The target is a bacterial UPF0033 domain-containing protein, possibly a single domain of it. Its binding site spans helices and neighbouring loops, where hydrophobic side chains lie among charged ones.

Target sequence: MLETADSEVDARGLRCPMPLLKAKRALNALAPGQALAVLATDSGSVRDFAVFCEQSGHELLFSDERDGVYRYLLRKV

Starting antibody Fv: VH: QVQLQQSGPRLVRPSQTLSLTCAISGDSVSASGVMWSWIRQSPSRGLEWLGRTFFHRKLVNDYAVSVKSRITVNPDTSRNQFTLQLNSVTPEDTALYYCARINNSDTDFYSDYWGQGTLVTVSS VL: QSALTQPASVSGSPGQSITISCTGTSSNIGSDGFVSWYQQHPDKAPKVLLYDVSKRPSGVSSRFSGSKSGNTASLTISGLQAEDQADYHCSSDITRDEWVFGGGTKLTVL

A model of the two together, with the target as the first chain:
């Protein structure tokens, strides 16, 4: 997952809405078509990223959880 | 326009609880995209963030590590205000206390509105 | 003392440019933190000048600019004016528990 990203945000240990806020800031630095990887530990981030991608039109390419770590791959549109 | 109006006592005895109120006009304490904070200022420590309260799907509170054991920040949606309670005060808690709104919309994150400040002296 | 280090004072003459530094660590300024600058005149609450390192809110003069390199953020004030005489505070917020400020810098004009 992270190997295909153009940028990465490590938001582990941060409580919502900080993971999404940091991801938005990182996406603004990317060009359309580029991808952002995000790591988080707050389970509320699942809904935050899903809602954000739906509302913004950015693509949520990957979303999973393993051992309490949530991983997201977003493509800027 | 958003305005923050502070109230509360200016003299508190050691070991008592410092209680301050920040009344909000022009916005709602339960609004999304903002956070409500208390910050204090003293000559020896400068500006020091104490804690914040906000709604993100549910009520959230964050407190600075230095005061986490003694602080409570609560919103009051019926009066459209938020409060600071700082327990077991000592003279080291003497400071100018501010409430502030943090703009957290889109990618913004900064304090855009501040209360007028309340100088609180902790002395016997 | 303060989590972020600023010079205690700086001075400049009208029309000059000055820079105020704000040095932290790799865990705040040097990380993906939100760096802001606040101007505070005597007996007034702080007022935001810059956020997210270099962004200016509406109504803030373009004479104020910001940058960051490594663990140091900088505020530059060009074309100094008498009304720029104030205290300047930097801040960084990288976690919900870690909104920290510098010790402040007193700017004297002339």
């Amino acid at each position: 997952m992270l190997e295909t990203a153009d940028s990465e945000v490590d938001a582990r240990g941060l409580r919502c809405p900080m993971p999404l806020l940091k991801a938005k800031r990182a996406l603004n630095a990317l060009a359309p078509g580029q991808a952002l990887a995000v790591l988080a530990t707050d389970s509320g981030s699942v809904r935050d990223f899903a809602v954000f991608c739906e509302q913004s039109g950015h693509e949520l390419l990957f979303s999973d959880e393993r051992d309490g770590v949530y991983r997201y791959l977003l493509r800027k549109v | 326009q958003v305005q923050l109006q502070q109230s509360g006592p200016r003299l508190v005895r050691p070991s008592q609880t410092l209680s301050l109120t920040c009344a909000i006009s022009g916005d709602s304490v339960s609004a999304s995209g903002v956070m409500w904070s208390w910050i204090r200022q003293s000559p020896s420590r400068g500006l020091e963030w104490l804690g914040r309260t906000f709604f993100h799907r549910k009520l959230v509170n964050d407190y600075a590590v230095s005061v986490k054991s003694r602080i409570t920040v609560n919103p009051d949606t019926s009066r459209n205000q938020f409060t600071l309670q700082l327990n077991s005060v000592t003279p080291e808690d003497t400071a100018l206390y501010y409430c502030a709104r943090i703009n957290n919309s889109d990618t913004d994150f900064y304090s855009d509105y501040w209360g007028q400040g309340t100088l609180v002296t902790v002395s016997s | 003392q303060s989590a972020l280090t600023q010079p205690a004072s700086v001075s400049g003459s009208p029309g000059q440019s000055i820079t105020i530094s704000c040095t932290g660590t790799s865990s705040n300024i040097g990380s993906d933190g939100f760096v802001s600058w606040y101007q505070q005149h005597p007996d007034k609450a702080p007022k935001v000048l810059l956020y997210d390192v270099s962004k200016r809110p509406s109504g803030v003069s373009s004479r104020f600019s910001g940058s960051k390199s490594g663990n140091t953020a900088s505020l530059t004030i060009s074309g100094l004016q008498a009304e720029d005489q104030a205290d300047y505070h930097c801040s960084s917020d990288i976690t919900r528990d870690e909104w920290v400020f510098g010790g402040g810098t007193k700017l004297t004009v002339l």

Binder residues carry H: for the heavy chain or L: for the light chain, and target residues have no prefix. Numbering is sequential along each chain. All structures and binding outcomes here are computed rather than measured.

At the start, the heavy chain covers Pro17, Leu21 and Lys24 and reaches Arg47 and Asp48. The light chain lies against Leu14, Met18, Lys22 and Arg25, and both chains meet Arg15. Each variant is made from, and compared with, the best design so far, called the baseline.

Swapping H:Arg57 to Gln is predicted to leave the Fv a stronger binder. In CDR-H2, the arginine forms a salt bridge with Asp48 but sits against the equally positive Arg47. Glutamine still touches Arg47 and hydrogen-bonds to Asp48 and the Gly44 backbone. The backbone bond and relief from repulsion probably outweigh the lost salt bridge. This variant becomes the baseline.

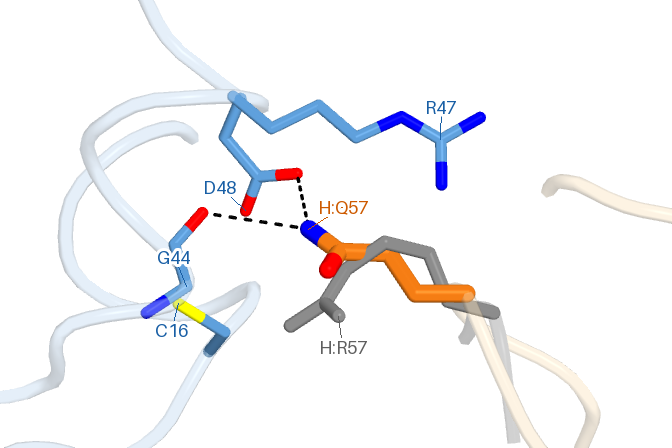
H:Arg57 to Gln near Gly44, Arg47 and Asp48, with the old side chain gray, the new one orange and target residues blue. Each close-up shows one of several predicted models, with close polar atoms joined by dashes; the text follows the consensus of the predictions, so the two can differ.

H:Asn104 to Phe makes for a stronger predicted binder. The asparagine in CDR-H3 only grazes Pro17 and Leu21, whereas the phenyl ring rests on both. A larger, nonpolar side chain seems to suit this hydrophobic patch, and the swap is kept.

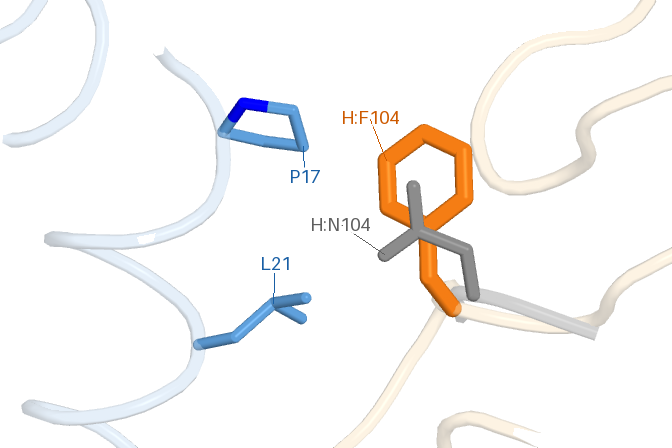
H:Asn104 to Phe beside Pro17 and Leu21.

Introducing Asn in place of L:Asp97 is expected to leave binding about the same. This CDR-L3 position trades its salt bridge with Arg15 for a hydrogen bond, apparently an adequate substitute. Meanwhile Lys22 loses its salt bridge to L:Asp32 and gains contact with L:Phe34. The baseline stays.

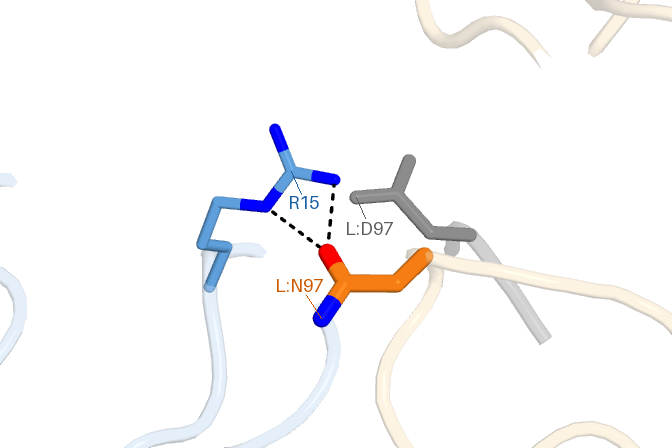
L:Asp97 to Asn beside Arg15.

Swapping L:Asp97 to Arg is predicted to give a weaker binder. A positive charge now lies against Arg15 where there was a salt bridge, so repulsion is a likely cause. The neighbouring L:Arg96 also loses its contact with Arg15 and its hydrogen bond to the Cys16 backbone.

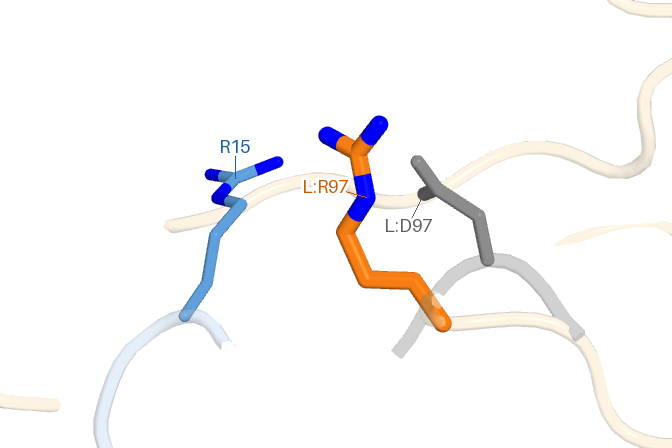
L:Asp97 to Arg beside Arg15.

L:Asp32 to Tyr, together with L:Asp97 to Asn, leaves the Fv a weaker predicted binder. In CDR-L1, tyrosine keeps the backbone hydrogen bond with Arg25 and reaches Val9, but gives up the Lys22 salt bridge. L:Asn97 settles against Leu14 and bonds to the Arg15 backbone, while L:Arg96 lets go of Arg15 and Cys16. Since the asparagine alone is neutral, the tyrosine or the combination is probably responsible.

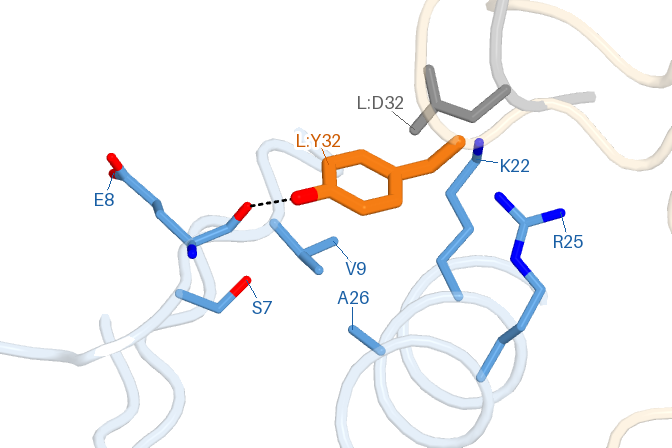
L:Asp32 to Tyr near Val9, Lys22 and Arg25.

Introducing Val at H:His56 is predicted to lower binding sharply. This CDR-H2 histidine lies against Pro17 and hydrogen-bonds to Asp48. Valine is shorter and its side chain cannot form that bond, which may explain the loss. The variant cannot be placed reliably on the target, so its own contacts are unknown.

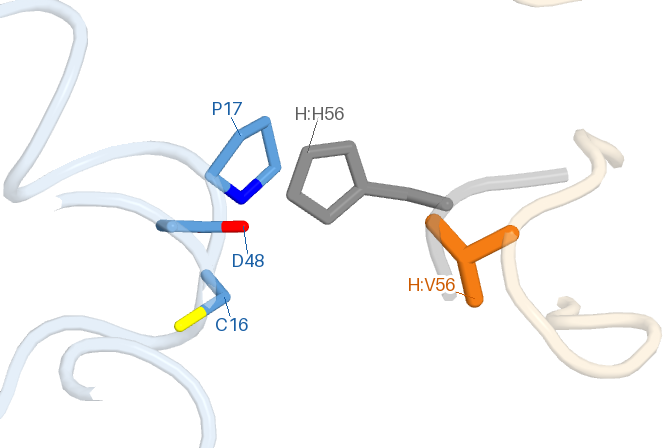
H:His56 to Val, overlaid on the baseline pose, near Cys16, Pro17 and Asp48.

Swapping H:Gln57 to Trp is expected to leave a weaker binder. Tryptophan retains the Arg47 contact and a hydrogen bond to Asp48, and it reaches Val51. However, the bond to the Gly44 backbone disappears, as does the salt bridge between L:Asp32 and Lys22. Extra nonpolar contact does not seem to repay these losses.

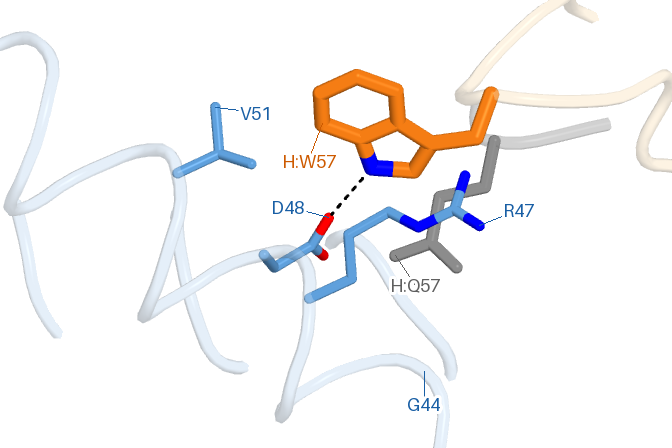
H:Gln57 to Trp among Gly44, Arg47, Asp48 and Val51.

L:Asp32 to Gly with L:Asp97 to Glu leaves an about equally good predicted binder. Glycine loses Lys22 but preserves the backbone hydrogen bond with Arg25, and glutamate only brushes Arg15. The salt bridges of both aspartates go at little apparent cost, suggesting that neither is essential. Neither swap is kept.

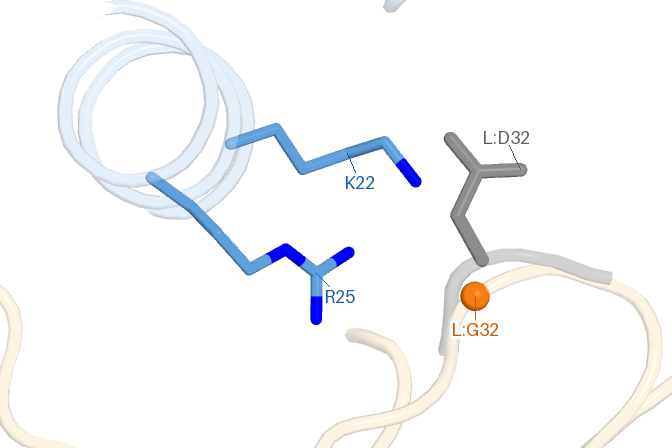
L:Asp32 to Gly beside Lys22 and Arg25.

Introducing Thr at L:Arg96 is predicted to leave binding intact. In CDR-L3, threonine replaces a like-charge pairing with Arg15 by a hydrogen bond, and L:Phe34 gains contact with Lys22. The bond to the Cys16 backbone is lost, along with the salt bridge from L:Asp97 to Arg15. Gains and losses may cancel, and the baseline is unchanged.

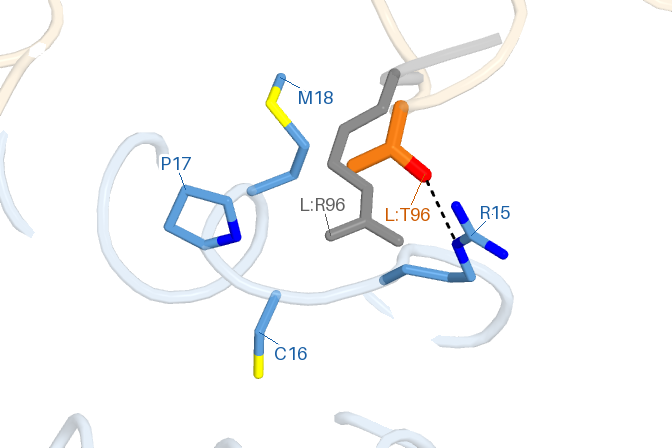
L:Arg96 to Thr near Arg15, Cys16, Pro17 and Met18.

Swapping L:Asp52 to Ser and L:Arg96 to Tyr is predicted to make the Fv a weaker binder. In CDR-L2, serine offers no lasting contact in place of the salt bridge with Arg25. Tyrosine lies on Leu14, abandoning Arg15 and the Cys16 backbone, and L:Phe34 comes off Met18. Because L:Arg96 can be replaced by threonine, the lost salt bridge is a plausible cause, though neither swap is tested alone.

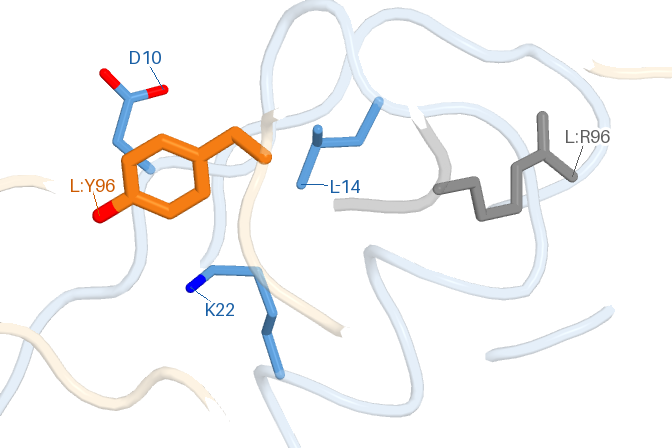
L:Arg96 to Tyr near Asp10, Leu14 and Lys22, with the old binder overlaid on the new pose.

H:Val60 to Arg with L:Ile94 to Thr makes the Fv a far stronger predicted binder. Valine in CDR-H2 has no stable hold on the target, whereas arginine reaches Asp42 and forms a salt bridge. In CDR-L3, isoleucine skims Leu14 and Met18, and threonine skims only Leu14.

The surrounding contacts shift too. H:Thr107 meets Arg25, L:Phe34 meets Lys22, L:Asp93 meets Met18, and the charge of L:Arg96 no longer crowds Arg15. H:Phe109 leaves Leu21, and L:Asp32 loses its bridge to Lys22. The Asp42 salt bridge is an appealing explanation, but the credit belongs to the pair, and both swaps enter the baseline.

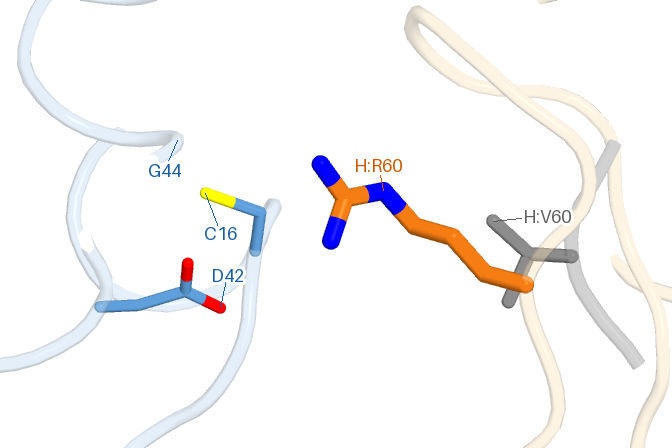
H:Val60 to Arg near Cys16, Asp42 and Gly44.

Introducing Val at H:Phe54 and Leu at H:Arg60 is expected to lower binding. Both are in CDR-H2, where valine loses the ring's contact with Pro17 and leucine touches Cys16 instead of pairing with Asp42. H:Gln57 also loses its Gly44 bond, and L:Asp93 leaves Met18. Either swap could account for the decline.

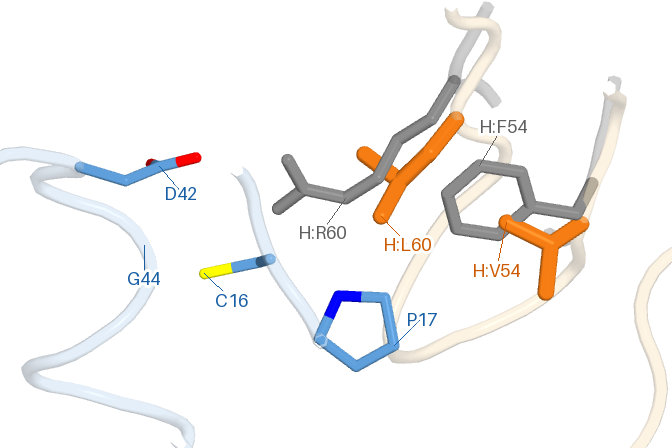
H:Arg60 to Leu and H:Phe54 to Val near Cys16, Pro17, Asp42 and Gly44.

Swapping H:Asp106 to Asn is predicted to leave an about equally good binder. Either residue at this CDR-H3 position makes only glancing contact with Leu21 and Lys24, so the charge seems to matter little. The aspartate stays.

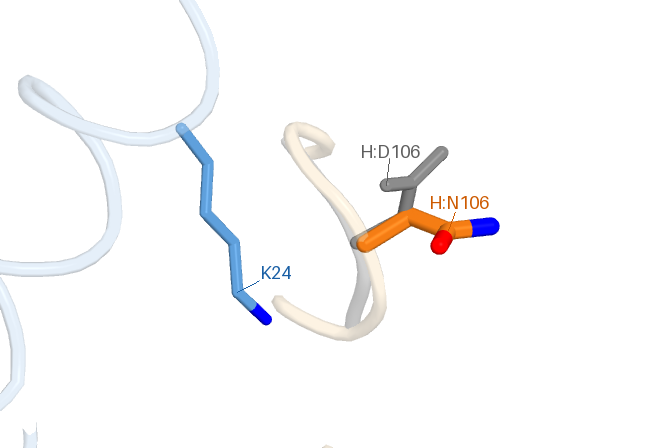
H:Asp106 to Asn beside Lys24.

H:Gln57 to Thr leaves a weaker predicted binder. Threonine still touches Arg47 but loses the hydrogen bonds to Asp48 and the Gly44 backbone. Although polar, it is probably too short to reach them.

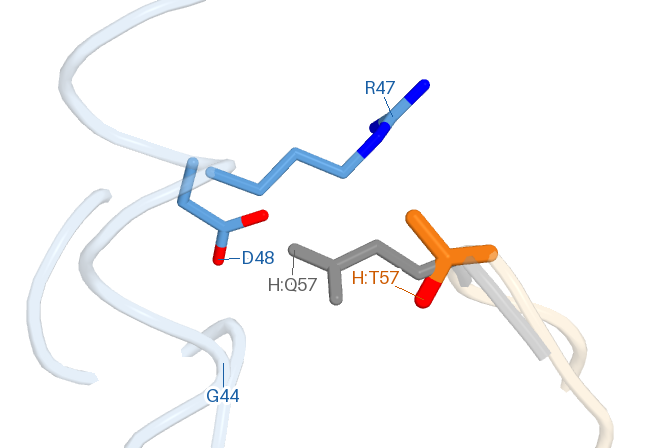
H:Gln57 to Thr near Gly44, Arg47 and Asp48.

Introducing Ser at H:Asp108 and Phe at L:Asp97 is predicted to lower binding. The CDR-H3 position hardly touches Leu21 before or after. In this baseline, L:Asp97 lies against Leu14 and Arg15 and hydrogen-bonds to the Arg15 backbone. Phenylalanine keeps the packing without the bond, and L:Asp32 loses a salt bridge with Arg25. These polar losses may be the cause, but the swaps are not separated.

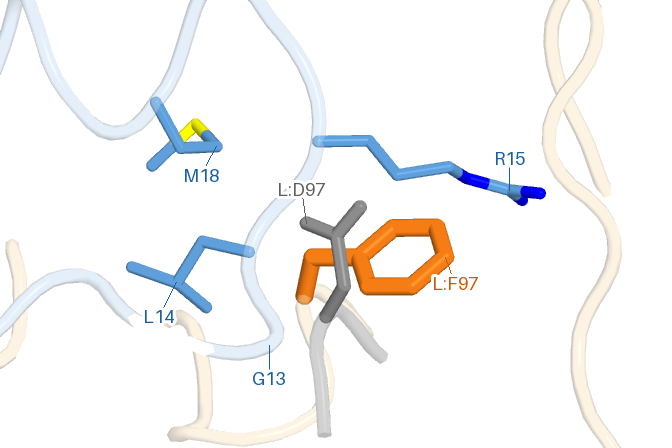
L:Asp97 to Phe near Gly13, Leu14, Arg15 and Met18.

Swapping H:Asn61 to Glu is expected to leave the Fv about as good a binder. The CDR-H2 asparagine has no persistent target contact, and glutamate only brushes Arg15 without forming a salt bridge. The swap is not kept.

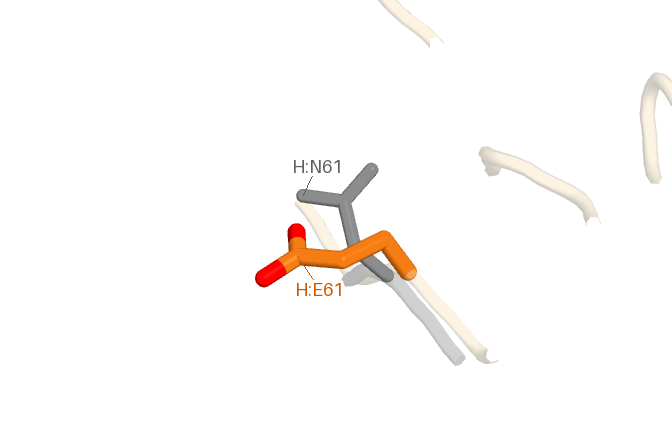
H:Asn61 to Glu, with no target residue close enough to be drawn.

H:Phe104 to Val with L:Phe34 to Glu gives a weaker predicted binder. Valine loses Pro17 and scarcely reaches Leu21. In CDR-L1, the ring spans Met18, Leu21, Lys22 and Arg25, of which glutamate retains only Arg25. That arginine exchanges its salt bridge with L:Asp32 for one with L:Asp93 and gains a backbone hydrogen bond with H:Thr107, while H:His56 picks up Cys16. These adjustments apparently cannot replace the hydrophobic cover lost with both rings.

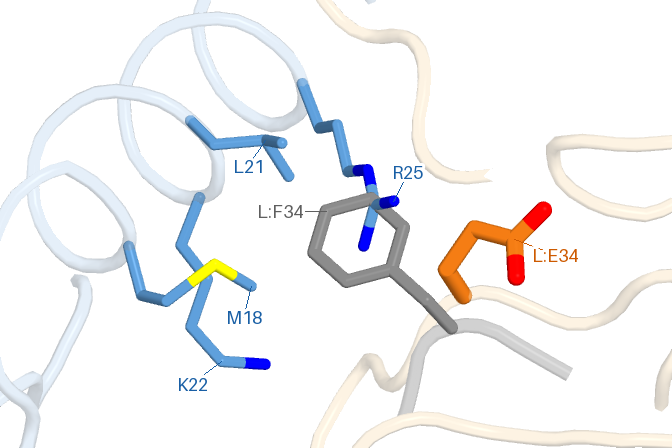
L:Phe34 to Glu near Met18, Leu21, Lys22 and Arg25.

Introducing Asn at L:Asp97 in the current baseline is predicted to raise binding. Asparagine keeps the packing against Leu14 and Arg15 and the bond to the Arg15 backbone, and it adds a hydrogen bond to the Gly13 backbone. Its amide can donate to a backbone carbonyl, which a charged aspartate cannot. The same swap is neutral before H:Arg60 and L:Thr94 arrive, perhaps because there it costs a salt bridge and gains no bond to Gly13. Here it is kept.

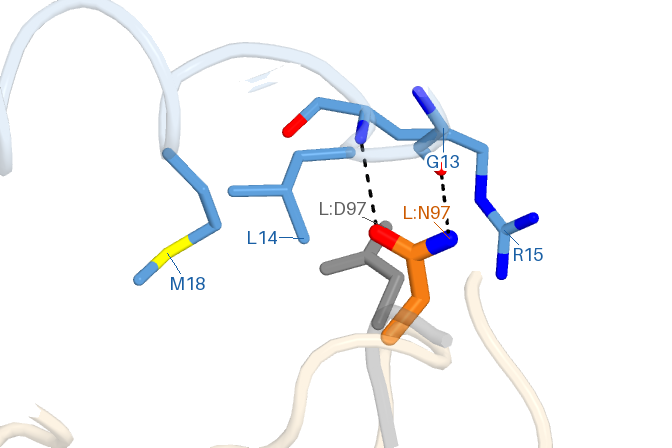
L:Asp97 to Asn near Gly13, Leu14, Arg15 and Met18.

The best design overall carries H:Arg57 to Gln, H:Val60 to Arg, H:Asn104 to Phe, L:Ile94 to Thr and L:Asp97 to Asn. It is predicted to bind far better than the start, and its interface is modelled with confidence.

Final sequence: VH: QVQLQQSGPRLVRPSQTLSLTCAISGDSVSASGVMWSWIRQSPSRGLEWLGRTFFHQKLRNDYAVSVKSRITVNPDTSRNQFTLQLNSVTPEDTALYYCARINFSDTDFYSDYWGQGTLVTVSS VL: QSALTQPASVSGSPGQSITISCTGTSSNIGSDGFVSWYQQHPDKAPKVLLYDVSKRPSGVSSRFSGSKSGNTASLTISGLQAEDQADYHCSSDTTRNEWVFGGGTKLTVL

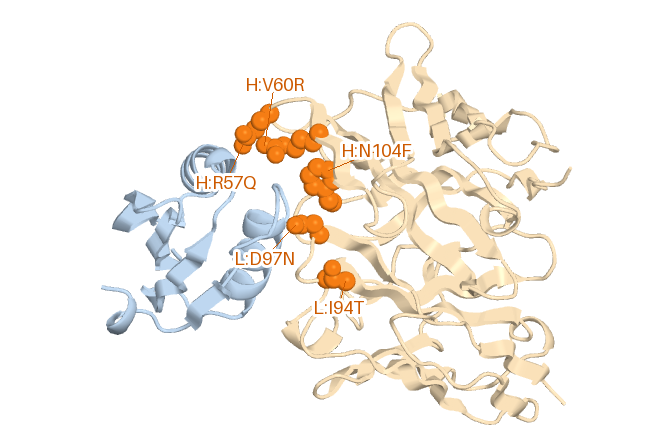
The whole final complex, with the target pale blue, the binder pale orange and side chains that differ from the start as orange spheres.

Against this target, the predictions favor aromatic cover over Pro17, Met18 and Leu21. H:Phe104 is the clearest case, joined by H:Phe54, H:Phe109 and L:Phe34. Beside that patch, they favor polar side chains of suitable reach: histidine at H:56 to bond with Asp48, and glutamine at H:57 to link Asp48 with the Gly44 backbone.

Around the rim, the favored design pairs opposite charges, with H:Arg60 at Asp42, framework H:Asp62 at Arg15, L:Asp52 at Arg25 and L:Asp93 at Lys22. None of these is tested alone, and the gain with H:Arg60 comes alongside L:Thr94. With that pair in place, L:97 does best as a neutral amide bonding to the backbone of Gly13 and Arg15. H:61, H:106 and L:96 tolerate the single swaps tried.

The predictions argue against a positive charge at H:57 or L:97, where it faces a target arginine, and against shrinking H:His56 or stripping the rings from the hydrophobic patch. They also disfavor side chains, whether bulkier or shorter, that give up the hydrogen bond to the Gly44 backbone.